The target is a DUF1832 domain-containing protein from Bacillaceae.

Target sequence: MAGMKLSKNGFEILQRVMAELEMERPDVLRLAFAKGLTESELIQEREKEEMANIDIPVSVIAKGDDIVLIKHLLIDKVQTQINDEALDKLIISCIEQGLEIMNEELNQLTGADSYFFYLLEKHGIA

Starting minibinder sequence: MSELEKLMEELYNSFEELIKKIFKILEKSKKSGITIIAAEYAKRMAKKPPFSSIAQAVLYILLLERILKVLEREEEEEEEEEEE

Predicted complex (target, then binder):
């Protein structure tokens, strides 16, 4: 499968999050996807942007039958049917929007430990 | 118990609570594409929670919350169709 392209800005945020939170790239991408899916009011196709020279396989987010689950979560979010071409675009849009959200949150906080406690409080987990 | 250990215990409790809510909806749901796939996913998550760090726990809890919301929406639609 062809990979999804991340914007240069998204890639810079990805690298920042990996370094500041000491997380591996796949886990950051998964967290960004989850945050974009849950916290964004609207998932939108991205405007034309300068793209980073990396490809992200969809399998980072979901393998096998899990991709059908992800598709249904996205259909519910956008309230319309999604063909295969639109699916990849919406997945990367979730990741990009999630990265932007995480970037803004990190700007307000002073370290990895405070960010994780912030997330837990924000989402009512602890 | 340290603060970190308390936090991880709370994360496991939240995770398990979400799984229980999902299973309750699935007991009542008509078998469809999404409910079958969600059931398989929830069974895997319940058997072996997929996280060993706070970051991983947060990501899976967020995904389970979204799955739950979708299932609740499907349940509401099923109830509306049965009111004839």
């Amino acid at each position: 499968m062809a990979g999804m392209k991340l914007s240069k800005n998204g890639f810079e945020i990805l690298q920042r999050v990996m370094a500041e939170l000491e997380m591996e790239r796949p886990d950051v991408l998964r967290l960004a996807f989850a945050k974009g899916l849950t916290e964004s009011e609207l998932i939108q196709e991205r405007e034309k942007e300068e793209m980073a020279n990396i490809d992200i396989p969809v399998s980072v987010i979901a393998k096998g039958d899990d991709i059908v689950l992800i598709k249904h979560l996205l259909i519910d979010k956008v309230q319309t049917q999604i063909n295969d071409e639109a699916l990849d675009k919406l997945i990367i849009s979730c990741i990009e929007q999630g990265l932007e959200i995480m970037n803004e949150e990190l700007n307000q906080l002073t370290g990895a430990d405070s960010y994780f406690f912030y997330l837990l409080e924000k989402h009512g987990i602890a | 118990m340290s603060e970190l250990e308390k936090l991880m215990e709370e994360l496991y409790n939240s995770f398990e609570e979400l799984i229980k809510k999902i299973f309750k909806i699935l007991e009542k749901s008509k078998k469809s594409g999404i409910t079958i796939i969600a059931a398989e996913y929830a069974k895997r998550m319940a058997k072996k929670p997929p996280f060993s760090s706070i970051a991983q726990a947060v990501l899976y809890i967020l995904l389970l919350e979204r799955i739950l919301k979708v299932l609740e929406r499907e349940e509401e639609e099923e109830e509306e169709e049965e009111e004839e």

All structures and outcomes here are computed predictions, and none has been confirmed by experiment.

The first trial makes the replacement Arg44Phe in helix 2 of the binder, where the arginine forms a salt bridge with the target's Asp66. The variant ranks far worse than the starting design, which remains the current lead. No reliable complex is predicted, so new contacts cannot be read, but the loss of the charge pair is a plausible cause.

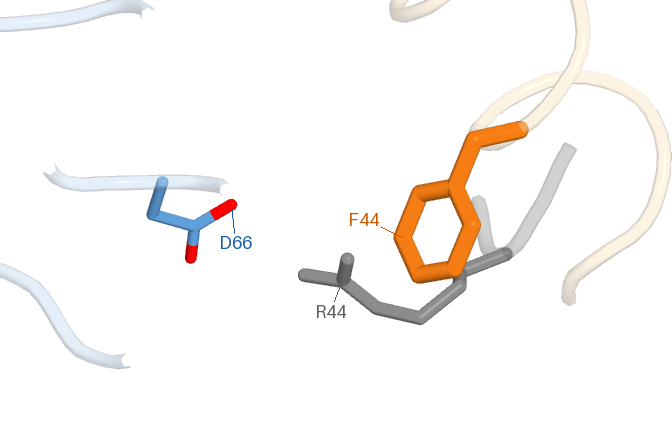
Arg44Phe beside target Asp66, with the old side chain in gray, the new one in orange and target residues in blue. Only one of the repeated predictions is pictured each time, with dashes for its possible hydrogen bonds; the text goes by what most predictions agree on, which may be fewer bonds.

Ile54Phe alters a helix 3 residue that rests against the target's Phe116. Predicted binding is greatly reduced, and the binder's placement becomes uncertain. Both side chains are hydrophobic, which suggests that the rigid ring has the wrong size or shape for this spot.

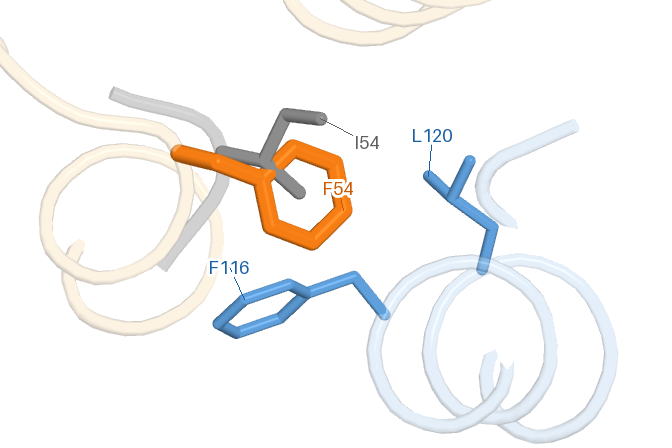
Ile54Phe with target Phe116 and Leu120.

Leu11Lys + Leu62Ala changes two binder leucines: Leu11 in helix 1 touches the target's Leu120 and Ile125, and Leu62 in helix 3 touches its Ala34 and His123. The pair scores far below the current lead and yields no dependable model of the complex. A charge in a nonpolar patch, a gap left by alanine, or both could be responsible.

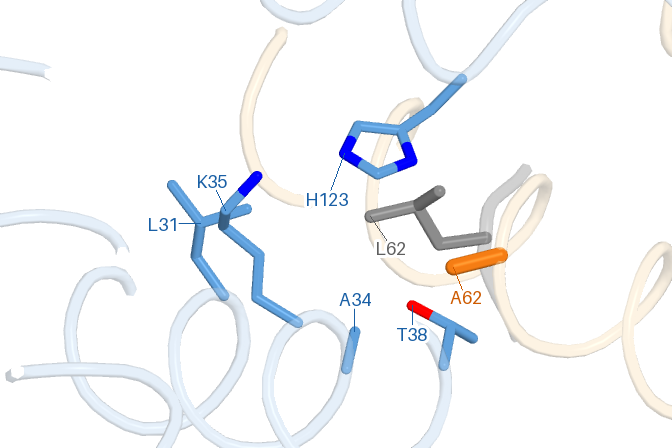
Leu62Ala with target Leu31, Ala34, Lys35, Thr38 and His123.

Arg44His + Val58Leu replaces the partner of target Asp66 along with a helix 3 valine lying against target Leu119. This combination is far inferior by the score, and its docking is unresolved. Histidine is short and mostly uncharged at neutral pH, so it probably cannot maintain the salt bridge, although the trial does not separate the two replacements.

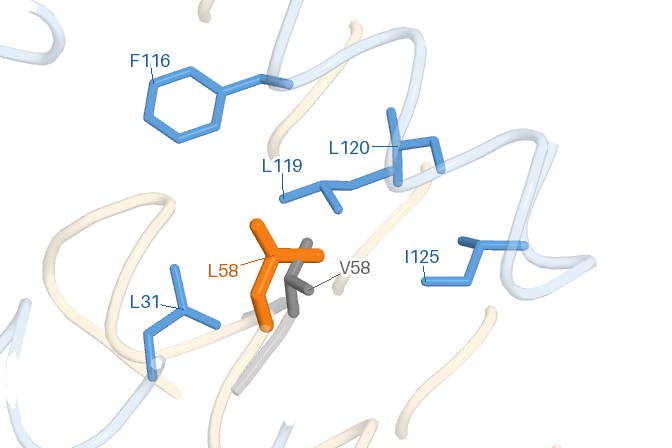
Val58Leu with target Leu31, Phe116, Leu119, Leu120 and Ile125.

In Ile37Met + Val70Glu, the original helix 2 isoleucine meets the target's Val68 and Leu69, and the helix 3 valine meets its Leu73 and Asp76. The change is computed to be strongly unfavorable, with no trustworthy arrangement of the two chains. Glutamate may be repelled by target Asp76, and flexible methionine may add a cost of its own.

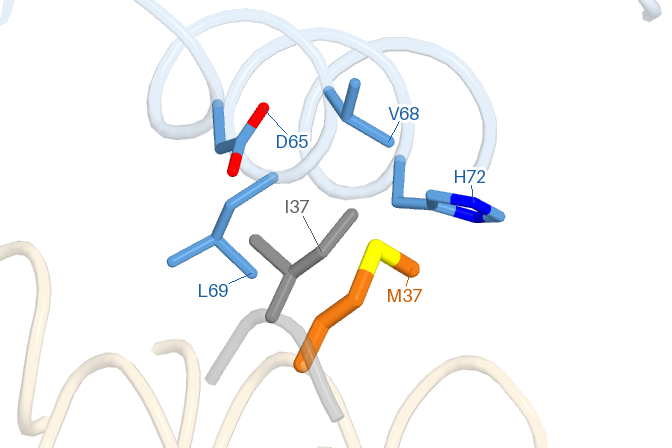
Ile37Met with target Asp65, Val68, Leu69 and His72.

Arg44Asn puts a small, neutral amide in place of the arginine paired with target Asp66. It ranks far worse, and again the prediction cannot place the binder with confidence. Taken with the phenylalanine and histidine variants, this suggests that the position needs positive charge and reach, which polarity alone does not supply.

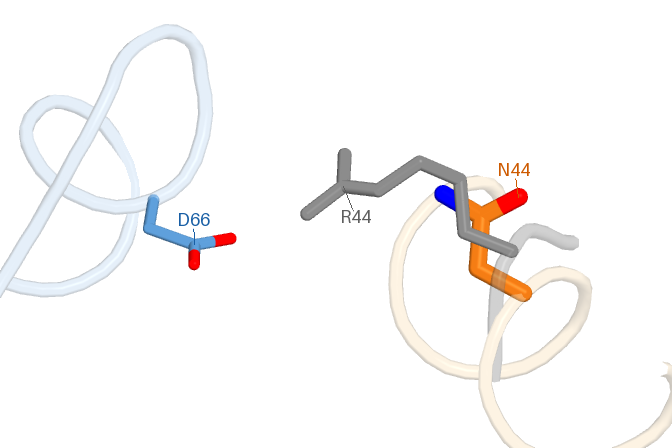
Arg44Asn beside target Asp66.

Leu11Phe + Leu59Asp replaces the leucine on target Leu120 and Ile125, plus a helix 3 leucine on target Arg30 and Leu31. Predicted binding is essentially unchanged, and the starting design is kept. The binder's Phe11 retains only the Leu120 contact, while its Asp59 keeps both neighbors and adds a salt bridge to Arg30. That charge pair may offset lost hydrophobic surface, or each replacement may simply be tolerated.

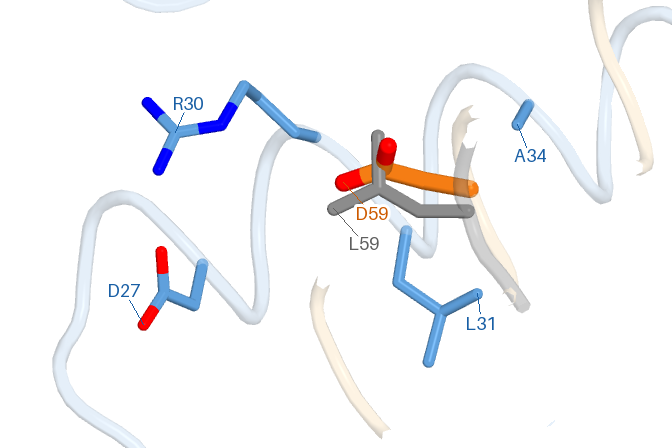
Leu59Asp with target Asp27, Arg30, Leu31 and Ala34.

Leu59Phe places an aromatic ring where the leucine touches target Arg30 and Leu31. It scores far above the starting design and becomes the current lead. The ring lies against the target's Arg30 and Ala34, and the binder's Leu63 shifts from target Phe33 and Ala34 to Ile70 and Leu73. A broad, flat side chain probably covers the arginine and the space over the small alanine more fully, and the nearby repacking may contribute.

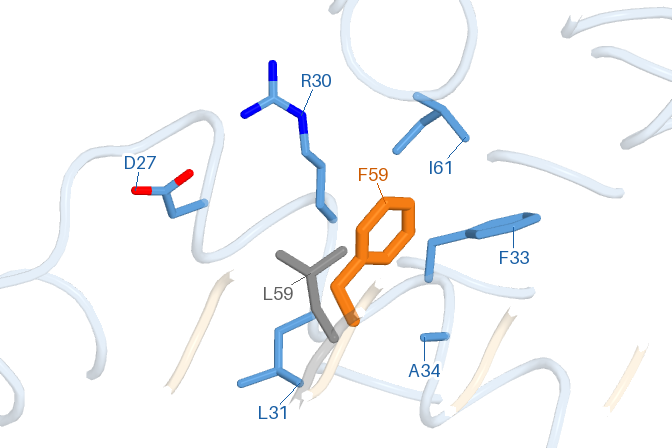
Leu59Phe with target Asp27, Arg30, Leu31, Phe33, Ala34 and Ile61.

With Phe59 carried forward, Val58Thr + Ile67Ala changes two helix 3 residues: the valine, now against target Leu31, and the isoleucine, against target Leu69 and Leu73. The result is inferior by the score and is set aside. Threonine still meets Leu31, but alanine only grazes Leu73. Reduced cover of the two leucines is a likely cost, though threonine's hydroxyl may also be ill suited to its nonpolar surroundings.

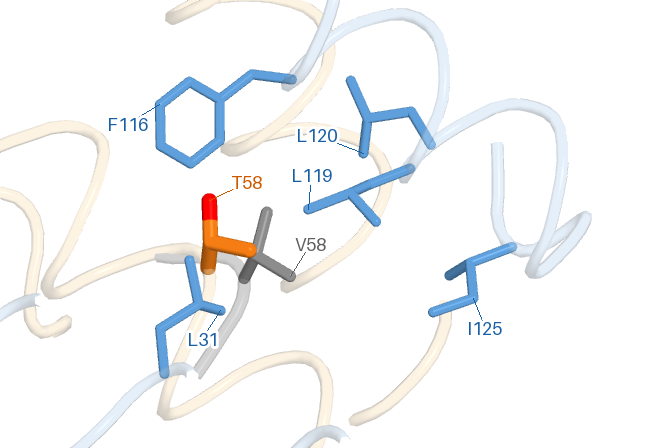
Val58Thr with target Leu31, Phe116, Leu119, Leu120 and Ile125.

Val58Leu, this time alone, lengthens the side chain touching target Leu31. It ranks level with the current lead and is not adopted. Leucine reaches the target's Phe116 and Leu119 instead, apparently an even exchange of hydrophobic contacts. This tolerance points toward histidine as the problem in Arg44His + Val58Leu, although that trial lacked Phe59.

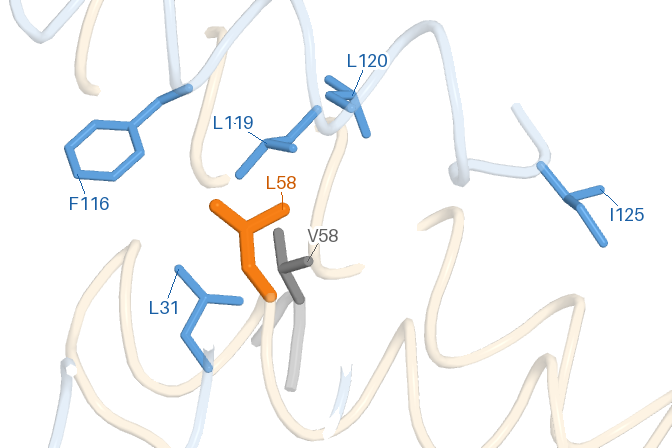
Val58Leu among target Leu31, Phe116, Leu119, Leu120 and Ile125.

Ile54Leu + Leu62Phe revisits the isoleucine on target Phe116 and the leucine on target Ala34 and His123. Predicted binding is sharply reduced. Those contacts all persist, and the new phenylalanine also reaches target Lys35, so the contacts do not explain the drop. Crowding at binder position 62 and altered branching at 54 are both possible.

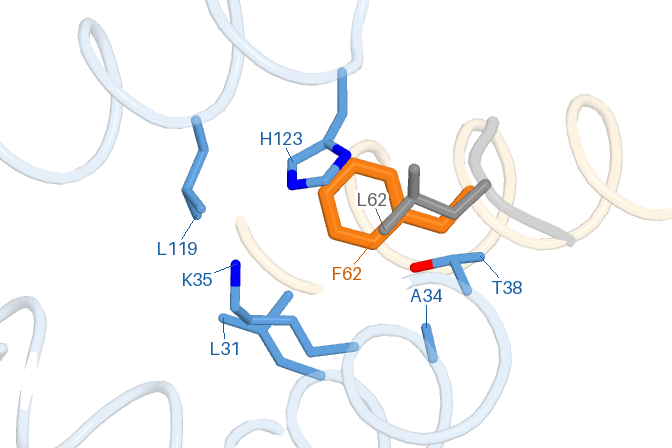
Leu62Phe with target Leu31, Ala34, Lys35, Thr38, Leu119 and His123.

Leu11Asn + Ile67Tyr introduces polar groups where the leucine touches target Leu120 and Ile125 and the isoleucine touches target Leu69 and Leu73. The pair is computed to be unfavorable. Asparagine meets target Gly124 and hydrogen bonds to the Ile125 backbone, while tyrosine keeps both leucine contacts and hydrogen bonds to target His72. These bonds may not repay the lost leucine packing and the disappearance of the salt bridge from binder Arg44 to target Asp66.

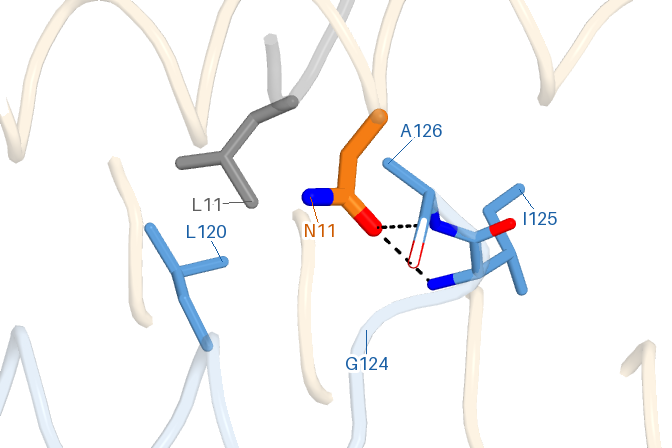
Leu11Asn with target Leu120, Gly124, Ile125 and Ala126.

Ala55Lys extends a small helix 3 residue that sits against the target's Met23 and Phe116. The variant scores about the same as the current lead, which stays in place. Lysine keeps both contacts and hydrogen bonds to the backbone of target Leu21 and Glu22. The expense of ordering and partly desolvating a long side chain may cancel that gain.

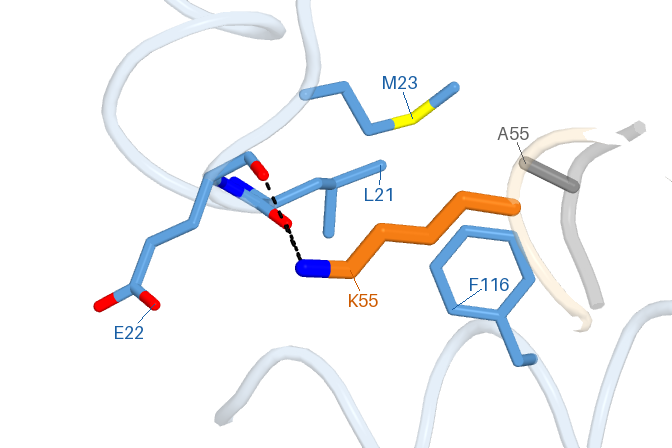
Ala55Lys with target Leu21, Glu22, Met23 and Phe116.

Glu10Asn + Arg44Lys changes a helix 1 glutamate that just brushes target Ala126, together with the arginine paired with target Asp66. Predicted binding is about unchanged, and neither replacement is kept. Asparagine stays at the fringe, while lysine forms a salt bridge with the target's neighboring Asp65. This supports the inference that binder position 44 needs a long, positive side chain, with some freedom in its acidic partner.

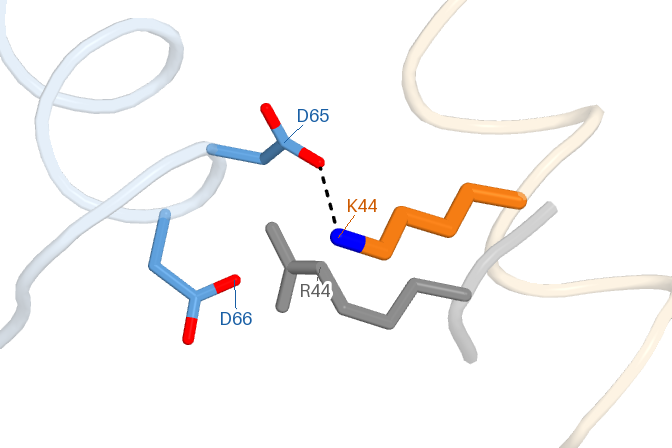
Arg44Lys with target Asp65 and Asp66.

Ile37His replaces the helix 2 isoleucine lying on target Val68 and Leu69. It ranks better, and the design carrying His37 and Phe59 becomes the current lead. Histidine touches the same two residues, so the contacts offer no clear explanation. Its flat, partly polar ring may suit a hydrophobic patch bordered by the target's Asp65 and His72.

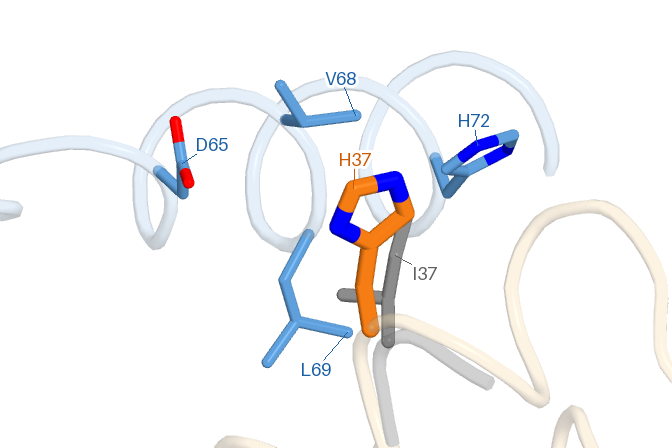
Ile37His with target Asp65, Val68, Leu69 and His72.

Leu62Val + Arg66His alters adjacent turns of helix 3. The leucine touches target Ala34 and His123, while the arginine lies along target Leu37 and Leu73, pairs with Asp76 and sits near the like charge of Lys77. The variant is superior by the score, and both replacements are kept. Valine holds the leucine's contacts and adds target Lys35, while histidine rests on target Leu37 and Thr38 and hydrogen bonds to the latter. A more compact fit, the new bond and relief from repulsion may outweigh the lost salt bridge, but neither replacement can be credited alone.

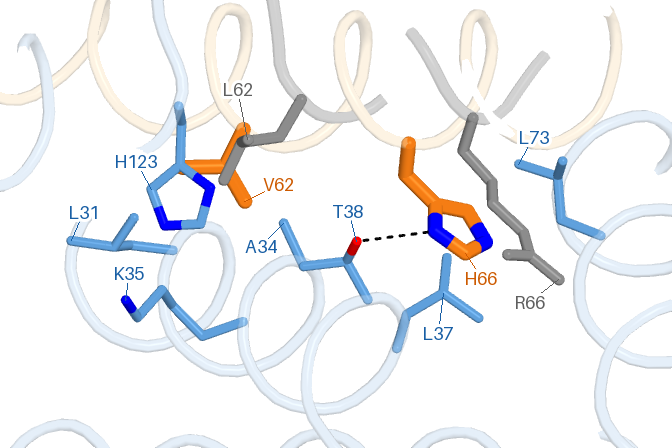
Leu62Val + Arg66His with target Leu31, Ala34, Lys35, Leu37, Thr38, Leu73 and His123.

The best design overall carries Ile37His + Leu59Phe + Leu62Val + Arg66His. It ranks far better than the start, and its interface is predicted with confidence.

Final sequence: MSELEKLMEELYNSFEELIKKIFKILEKSKKSGITIHAAEYAKRMAKKPPFSSIAQAVFYIVLLEHILKVLEREEEEEEEEEEE

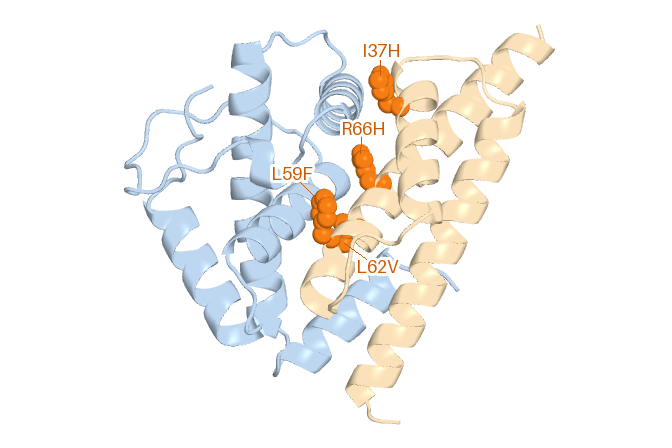
The whole final complex, with the target in pale blue, the binder in pale orange and the side chains that differ from the start as orange spheres.

Against this target, the predictions favor a closely fitted hydrophobic face with charge pairs at its edges. The clearest gain comes from an aromatic ring at binder position 59, over the target's Arg30, Leu31 and Ala34. Histidine is favored at 37, against target Val68, Leu69 and His72, as is the combination of valine at 62 and histidine at 66 along the target helix from Ala34 to Thr38. The best design also keeps aliphatic side chains at 11, 54 and 67, facing target Leu120, Phe116 and Leu73 respectively. Position 44 appears to need arginine or lysine to meet target Asp65 or Asp66, while the salt bridge from binder Arg73 to target Asp76 is retained but untested. Lysine at 55 and leucine at 58 are tolerated without benefit.

The predictions disfavor a neutral residue at 44 and phenylalanine at 54. Paired replacements argue, less directly, against polar residues at 11, alanine or phenylalanine at 62, alanine or tyrosine at 67, and an acid at 70. Added hydrogen bonds do not by themselves improve predicted binding, and they appear to be a poor exchange for well-fitted nonpolar contacts.